# Varying a minibinder against a FabA-like domain protein

The target is a FabA-like domain protein from Spirochaetales.

Target sequence: MESETIRENLPQRIERDALIDLLPHKGKMFLLSRVTQHDTEAHTITSEYDITPECIFYEAASDGVPTWAGFEFMAQGISALTGITNKTLGRYPRPGFILSVSKFKAAVPYLKSGTTIVMKIKEDYRAEMTYSYNCELFASASDGEPAVSSTITVMETEDIMNLFKDE

Starting binder: GKALAGVLLIPLVPPGADEDSPAVEHLVLLMIDGKWHVVFRTYDRKKAEKEFEKTVEELIEERRARQ

A model of the two together, with the target as the first chain:
């Protein structure tokens, strides 16, 4: 007997408390403040994160977070898109992990505390259980150019440990 | 069992450069207790790739030892 959940249509704006219920990340490892737009048919999402000194990647010397951590903010945007898609389709969440972060271009070395960064994510292609996303991170909502751009490839699998058994 | 460990190789491409530029800094990241840590960084692409492969092999051996 397979199982599924009830299909739901979610609002475009989803606040942090509702996102926590959709995603596996908890506490300080939860790096989303809200979702402001999603389209599960076009495979796009826009998420935001309010940077404070409580962020797990915060560095006092720069009063911000290092830009390499941008991949994790973008990866959690991908997780939000996947979580919303599964909820809309009445599916249970399935685990996934990052296979690669490529074409990682960063215009600045740090993202400042006291700002809200914006992640815009669009699925590029899929092959078997592998999904590739074009990701942009804007240092503020008013910026016309991304501070970070990258391609992030993830693999969705029911048992991540089995991927390593035949090594 | 579930595993949350991972290894990433990230090439930080500065403005105006491409991925083949010697100005690219390569970071090897390791997931430890739910947080990514930079465990190696270099401008030498081949050295970074070698360190990434070594780190992946160590994780695979660790996980097989648990089975």
């Amino acid at each position: 007997m397979e199982s599924e959940t009830i299909r739901e249509n979610l609002p475009q704006r989803i606040e942090r408390d509702a996102l926590i219920d959709l995603l596996p990340h908890k506490g300080k490892m939860f790096l989303l403040s809200r979702v402001t737009q999603h389209d599960t048919e076009a495979h796009t999402i826009t998420s935001e994160y309010d940077i404070t000194p409580e962020c797990i990647f915060y560095e006092a010397a720069s009063d911000g977070v290092p830009t390499w951590a941008g991949f994790e903010f973008m990866a959690q945007g991908i997780s939000a898109l996947t979580g919303i898609t599964n909820k809309t389709l009445g599916r249970y969440p399935r685990p996934g992990f990052i296979l690669s972060v490529s074409k990682f271009k960063a215009a600045v070395p740090y993202l400042k505390s006291g700002t809200t960064i914006v992640m815009k994510i669009k699925e590029d292609y899929r092959a078997e259980m592998t999904y590739s996303y074009n990701c942009e991170l804007f240092a503020s909502a008013s910026d016309g150019e991304p501070a970070v751009s990258s391609t992030i490839t993830v693999m969705e699998t029911e048992d991540i440990m089995n991927l390593f058994k035949d090594e | 069992g579930k595993a949350l460990a991972g290894v990433l190789l990230i090439p930080l491409v500065p403005p105006g450069a491409d991925e083949d530029s010697p100005a690219v800094e390569h970071l090897v990241l390791l997931m430890i207790d739910g947080k990514w840590h930079v465990v190696f960084r270099t401008y030498d692409r081949k050295k970074a790739e070698k360190e990434f492969e070594k780190t992946v092999e160590e994780l695979i051996e660790e996980r097989r030892a648990r089975q």

Every structure and outcome here is a computed prediction, and none has been measured.

Trial 1. W36V replaces a binder tryptophan that lies against the target's Trp68 and Phe71 and hydrogen-bonds to its Glu72. The modelled interface deteriorates sharply, and the starting sequence remains the working design. The model can no longer place the binder reliably, probably because valine is too short to reach the aromatic surface that the tryptophan ring covered.

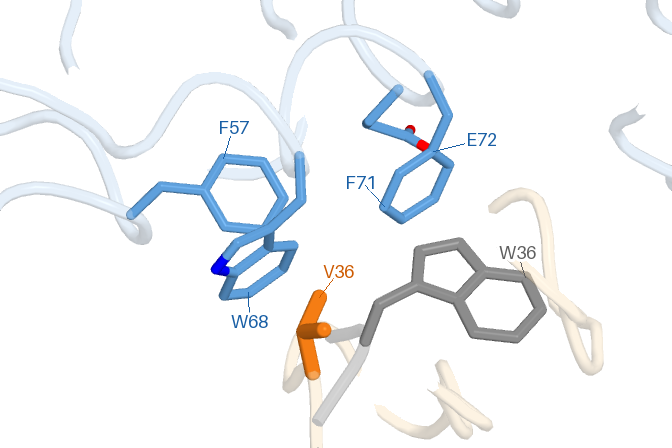
W36V, with the old side chain in gray, the new one in orange, and target residues Phe57, Trp68, Phe71 and Glu72 in blue. Dashes in these pictures mark polar contacts in a single prediction; the text counts only contacts that most of the models share.

Trial 2. V13I lengthens a loop residue that touches the target's Phe104 and Lys105 and forms backbone hydrogen bonds with Phe104 and Ala106. Predicted affinity is higher, and the mutation joins the working design. Ile13 keeps those interactions and also reaches target Lys103, while binder Glu19 loses its hold on that lysine. The extra carbon may improve packing beside an already anchored backbone.

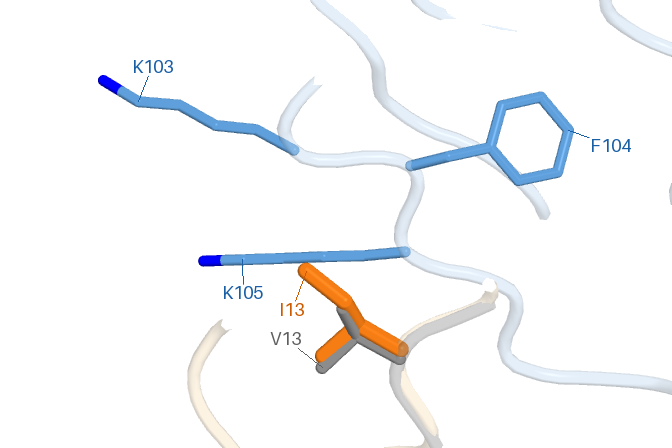
V13I beside target residues Lys103, Phe104 and Lys105.

Trial 3. L8M, L12S and R64Y come together. Binder Leu8 rests on the target's Phe71 and Ile98, Leu12 meets its Phe104, and Arg64 has no lasting contact. The variant underperforms badly in silico and is set aside. No dependable binding arrangement emerges. Putting a small polar serine beside Phe104 is a plausible cause, though the three effects cannot be separated.

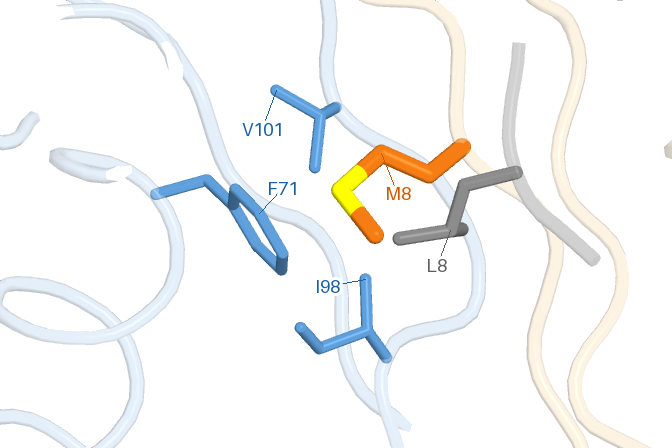
L8M with target residues Phe71, Ile98 and Val101.

Trial 4. G34V adds a side chain to a binder loop position that only grazes the target's Met29. The predicted effect is neutral, so glycine stays. Val34 does settle against Met29, but this added hydrophobic contact seems to contribute little.

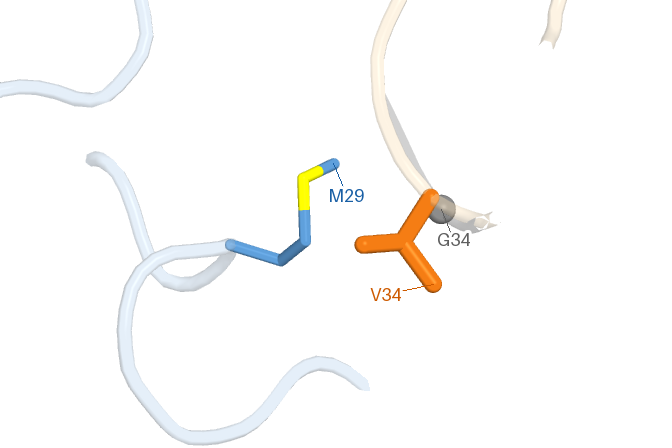
G34V next to the target's Met29.

Trial 5. W36Y swaps one aromatic for another where the working design touches target Phe71 and hydrogen-bonds to Glu72. Predicted affinity is about the same, and tryptophan is retained. Tyr36 keeps the Phe71 contact without the hydrogen bond, while binder Ala3 gains a backbone bond to target Leu99 and binder Ala5 meets target Phe164. Set beside W36V, this suggests that the ring matters more than the bond to Glu72, although the new contacts could be compensating.

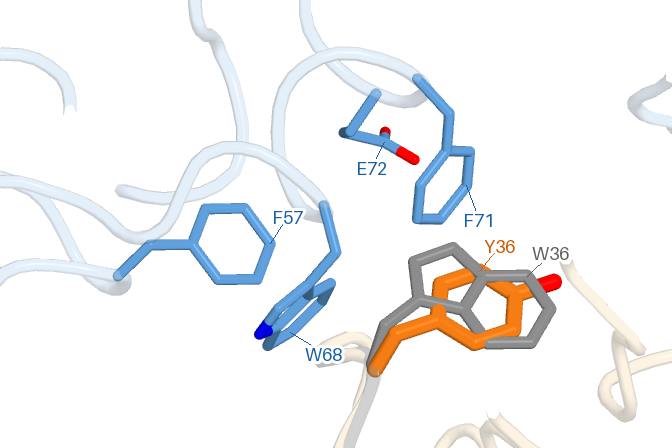
W36Y among target residues Phe57, Trp68, Phe71 and Glu72.

Trial 6. L8S puts a small polar residue in place of the binder leucine that contacts the target's Phe71 and Ile98. By the model, this variant is far less likely to bind, and Leu8 stays. The binder's position becomes uncertain, presumably because serine has too little bulk to cover those two nonpolar side chains.

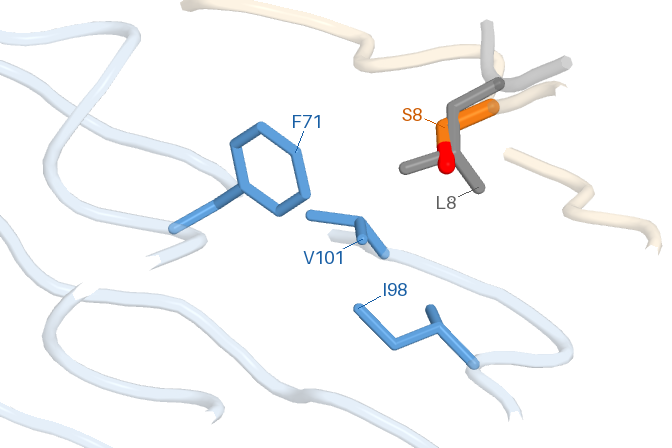
L8S facing target residues Phe71, Ile98 and Val101.

Trial 7. I10F introduces a ring at a binder strand position nestled among the target's Phe71, Val101 and Phe104. The predicted effect is negative, and the mutation is dropped. Phe10 touches the same three residues, so the contacts alone do not explain the loss. A rigid ring may simply fit this space less comfortably than an aliphatic chain.

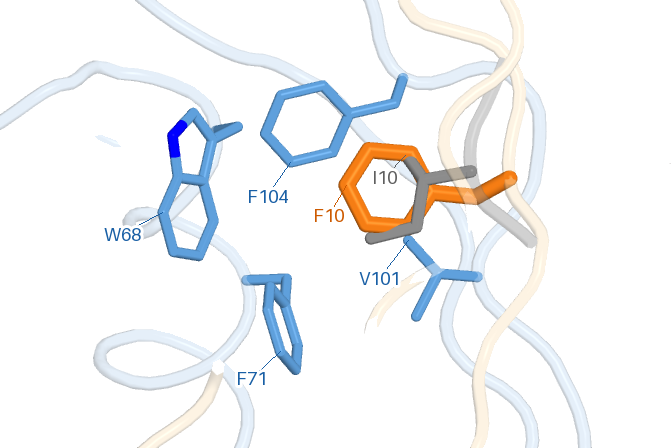
I10F among target residues Trp68, Phe71, Val101 and Phe104.

Trial 8. P11I replaces a binder proline that lightly brushes the target's Val101 and Phe104. The modelled interface deteriorates, so proline is kept. Ile11 makes only faint contact with Phe104, the binder shifts, and its Ile13 stops packing against that same ring. Proline restricts the backbone, and its role may be to hold neighbouring residues in position.

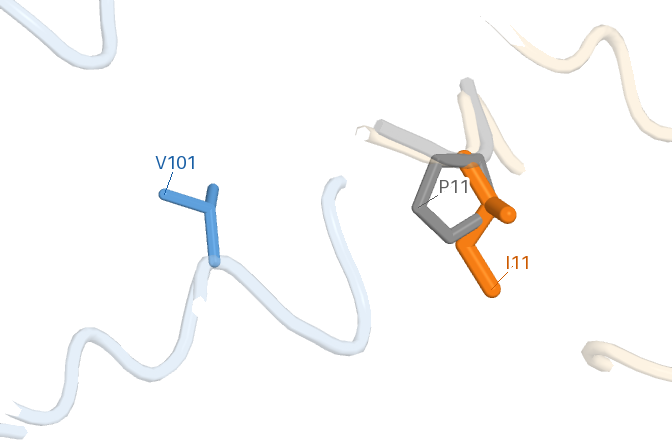
P11I near the target's Val101.

Trial 9. L9I, G34V and W36T are combined. Binder Leu9 and Gly34 skim the target's Val101 and Met29, respectively, while Trp36 engages its Phe71 and Glu72. Predicted affinity is much lower, and none of the three is kept. The model finds no convincing placement for the binder. Since G34V alone was neutral and W36V alone was very damaging, losing the ring at position 36 is the likeliest cause.

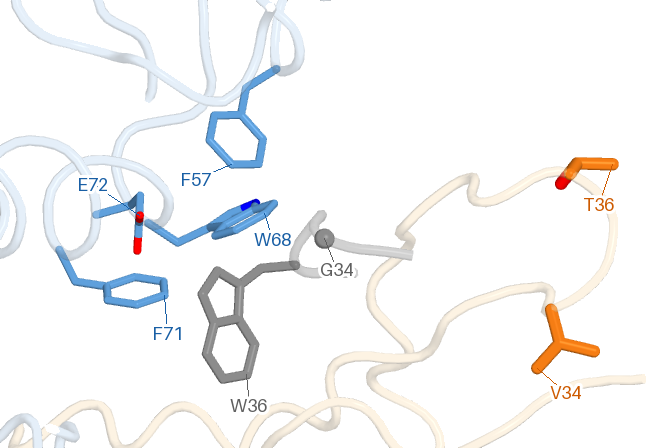
W36T and G34V, laid onto the earlier design's pose, with target residues Phe57, Trp68, Phe71 and Glu72.

Trial 10. L12V shortens a binder strand residue that leans on the target's Phe104. The variant outperforms the working design in silico and takes its place. Val12 has the same partner, so no new contact accounts for the gain. One possibility is that valine, which branches at its beta carbon, better supports the extended shape of the strand.

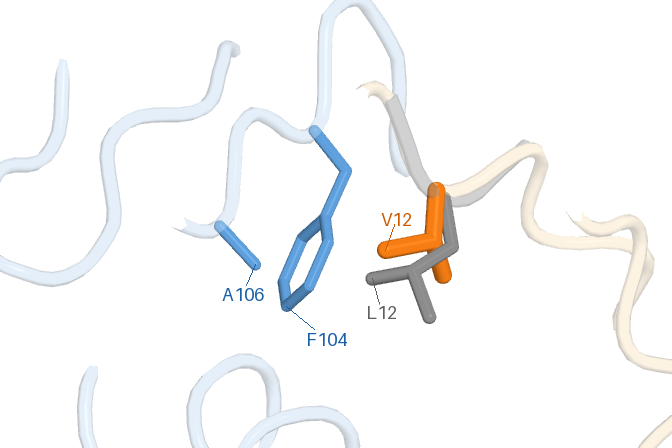
L12V beside target residues Phe104 and Ala106.

Trial 11. V12I adds a carbon back to the binder valine resting on target Phe104. The modelled interface is about as good as before, and Val12 stays. Ile12 still meets Phe104, and binder Ala3 picks up contacts with target Ile98 and Leu99, including a backbone hydrogen bond. Isoleucine is also beta-branched, which fits the idea that branching matters more than size here.

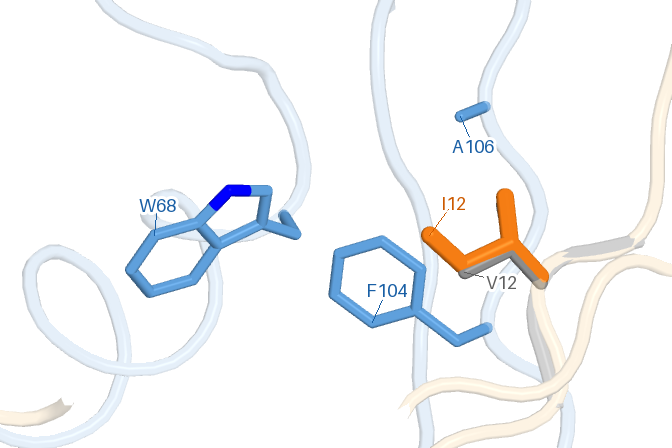
V12I with target residues Trp68, Phe104 and Ala106.

Trial 12. G1H, L8H and G34Y alter three binder sites: Gly1, whose backbone hydrogen-bonds to target Asp166; Leu8, against target Phe71 and Ile98; and Gly34, just within reach of target Met29. Predicted affinity hardly moves, and the set is not adopted. His1 loses its contact, His8 keeps both partners, and Tyr34 grazes the target's Met29 and Ile56. Binder Ala3 and Trp36 gain contacts with target Leu99 and Phe57, respectively. Histidine may supply the bulk that serine lacked at position 8, though gains and losses could be cancelling.

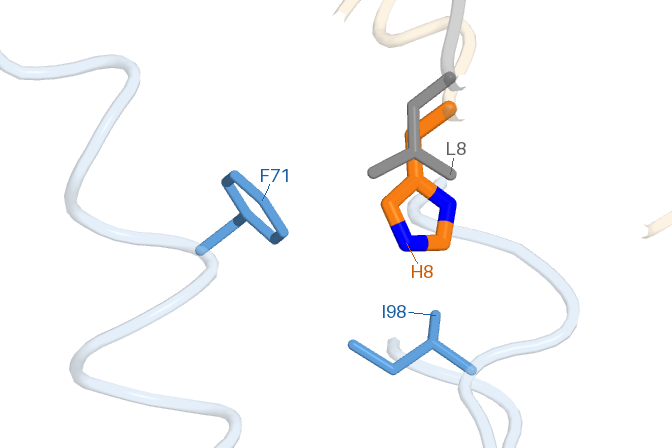
L8H facing target residues Phe71 and Ile98.

Trial 13. L8V trims the binder leucine that sits against the target's Phe71 and Ile98. By the model, the variant is about equally likely to bind, so leucine remains. Val8 touches Phe71 and Val101 of the target, binder Ala3 takes over at Ile98, and binder Gly1 and Ala3 form backbone bonds with Val101 and Leu99. A somewhat smaller hydrophobic residue appears sufficient, perhaps helped by that first strand.

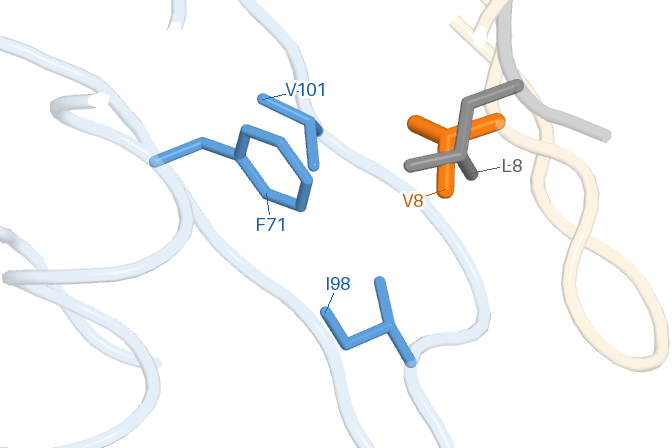
L8V alongside target residues Phe71, Ile98 and Val101.

Trial 14. G1E, I10W and L29D arrive together. Binder Gly1 bonds to target Asp166, Ile10 contacts the target's Phe71, Val101 and Phe104, and Leu29 lies on its Trp68 and Phe71. The predicted effect is strongly negative, leaving the working design unchanged. No well-defined complex results. Burying a charged aspartate against aromatic rings is usually costly, and tryptophan may crowd position 10, so either or both could be responsible.

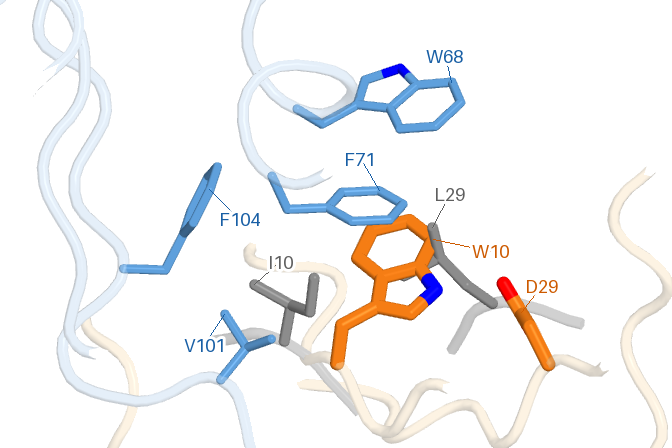
I10W and L29D with target residues Trp68, Phe71, Val101 and Phe104.

Trial 15. K35V removes a binder lysine that lies along the target's Ile56 and Phe57 and hydrogen-bonds to the Ile56 backbone. In silico the two designs perform about equally, and lysine is retained. Val35 contacts target Met29 and Ile56 without the hydrogen bond, suggesting that the lysine's interactions are replaceable.

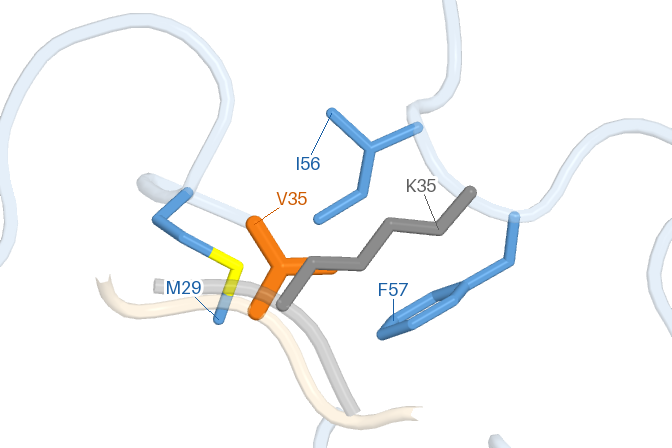
K35V near target residues Met29, Ile56 and Phe57.

Trial 16. I10L, E57K and L59A change one strand residue and two helix residues. Binder Ile10 touches the target's Phe71, Val101 and Phe104, whereas binder Glu57 and Leu59 make no persistent contact. The modelled interface improves, and all three mutations enter the working design. The binder shifts, with Leu10 trading Phe71 for target Trp68. Binder Gly1 and Ala3 form backbone bonds with target Val101 and Leu99, and Ala3 also meets target Ile98. Leucine's different shape may allow this seating, but the helix mutations could contribute too.

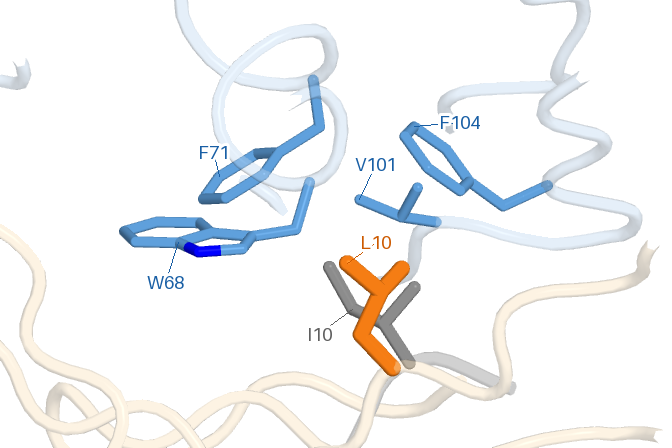
I10L among target residues Trp68, Phe71, Val101 and Phe104.

Trial 17. R63L replaces an arginine in the binder's helix that rests against target Phe164 and hydrogen-bonds to its backbone. Predicted affinity is essentially unchanged, and Arg63 stays. Leu63 has no stable contact with the target, which suggests that this attachment bears little load.

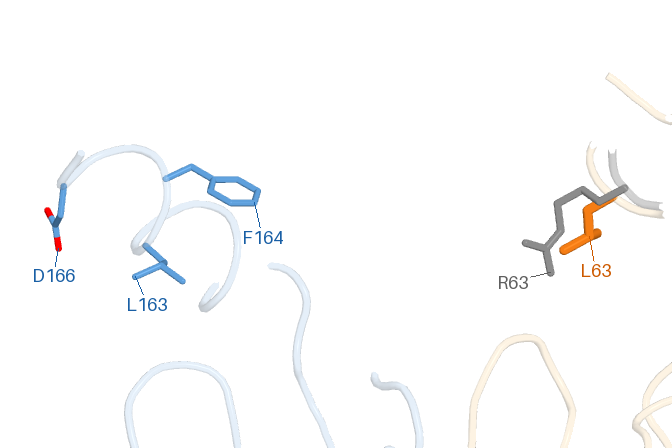
R63L near target residues Leu163, Phe164 and Asp166.

Trial 18. L8F, E19D and R63N are made at once. Binder Leu8 now contacts target Phe71 and Val101, Glu19 scarcely reaches target Lys103, and Arg63 holds target Phe164. The variant underperforms by a wide margin in silico and is discarded. Phe8 keeps both partners and Asp19 forms a salt bridge with Lys103, but Asn63 loses contact, and binder Ala3 loses its packing against target Ile98 and its bond to Leu99. The larger ring at position 8 may displace the first strand, although no variant tests it alone.

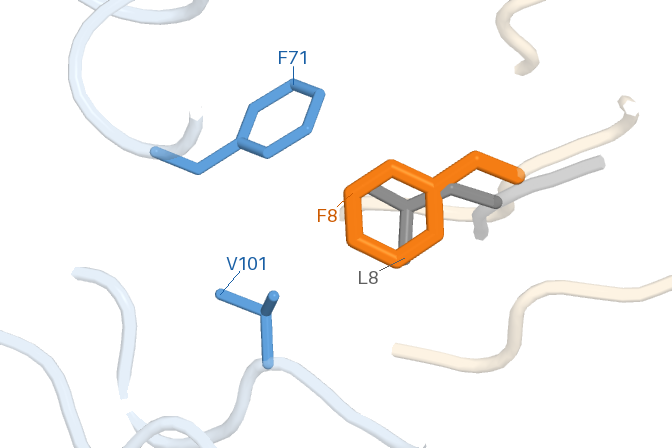
L8F facing target residues Phe71 and Val101.

Trial 19. K35G strips away the binder side chain that contacts the target's Ile56 and Phe57 and bonds to the Ile56 backbone. The predicted effect is negligible, and the working design is left as it is. Gly35 only brushes target Met29 and Ile56. Together with K35V, this implies that little depends on the side chain here.

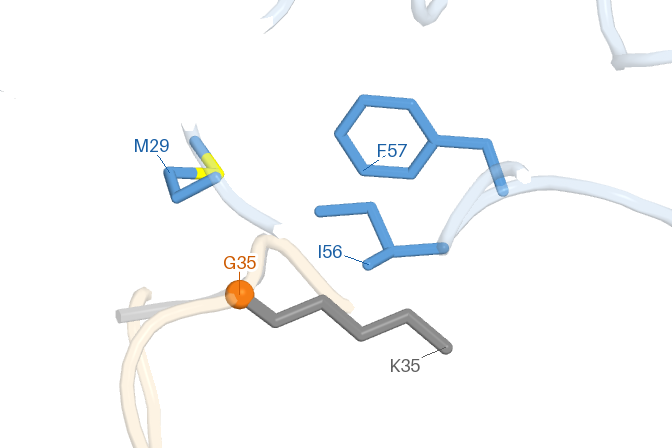
K35G beside target residues Met29, Ile56 and Phe57.

The best design overall is the one from trial 16, carrying I10L, L12V, V13I, E57K and L59A. Its predicted affinity is far higher than that of the starting binder, and its interface is modelled with confidence.

Final binder: GKALAGVLLLPVIPPGADEDSPAVEHLVLLMIDGKWHVVFRTYDRKKAEKEFEKTVKEAIEERRARQ

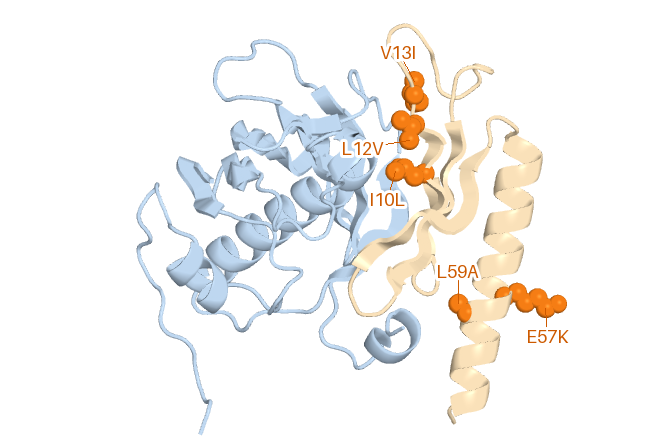
The final complex, with the target in pale blue, the binder in pale orange, and side chains that differ from the start as orange spheres.

For this target, the predictions favor a hydrophobic sheet face laid over its Trp68, Phe71, Val101 and Phe104. On the binder, that means an aromatic residue at position 36, either tryptophan or tyrosine, and a medium-sized one such as leucine or valine at 8. Position 10 does best with an aliphatic chain, leucine in the best design, and position 12 with beta-branched valine or isoleucine. Binder Leu27, Leu29 and Val38 complete the cover over target Trp68, though none was varied alone.

Backbone hydrogen bonds flank this patch. Binder Ile13, preferred over valine, pairs with the target's Phe104 and Ala106, and nearby Pro11 seems to help position it. The binder's first strand pairs with target Leu99 and Val101, although those bonds also appear in variants with no predicted gain. Binder positions 34, 35 and 63 look tolerant, even where a substitution removes a hydrogen bond.

The predictions argue against a small residue at binder position 36, serine at 8, phenylalanine at 10 and isoleucine in place of Pro11. With less certainty, because the mutations came in groups, they also discourage phenylalanine at 8, tryptophan at 10, serine at 12 and a negative charge at 29.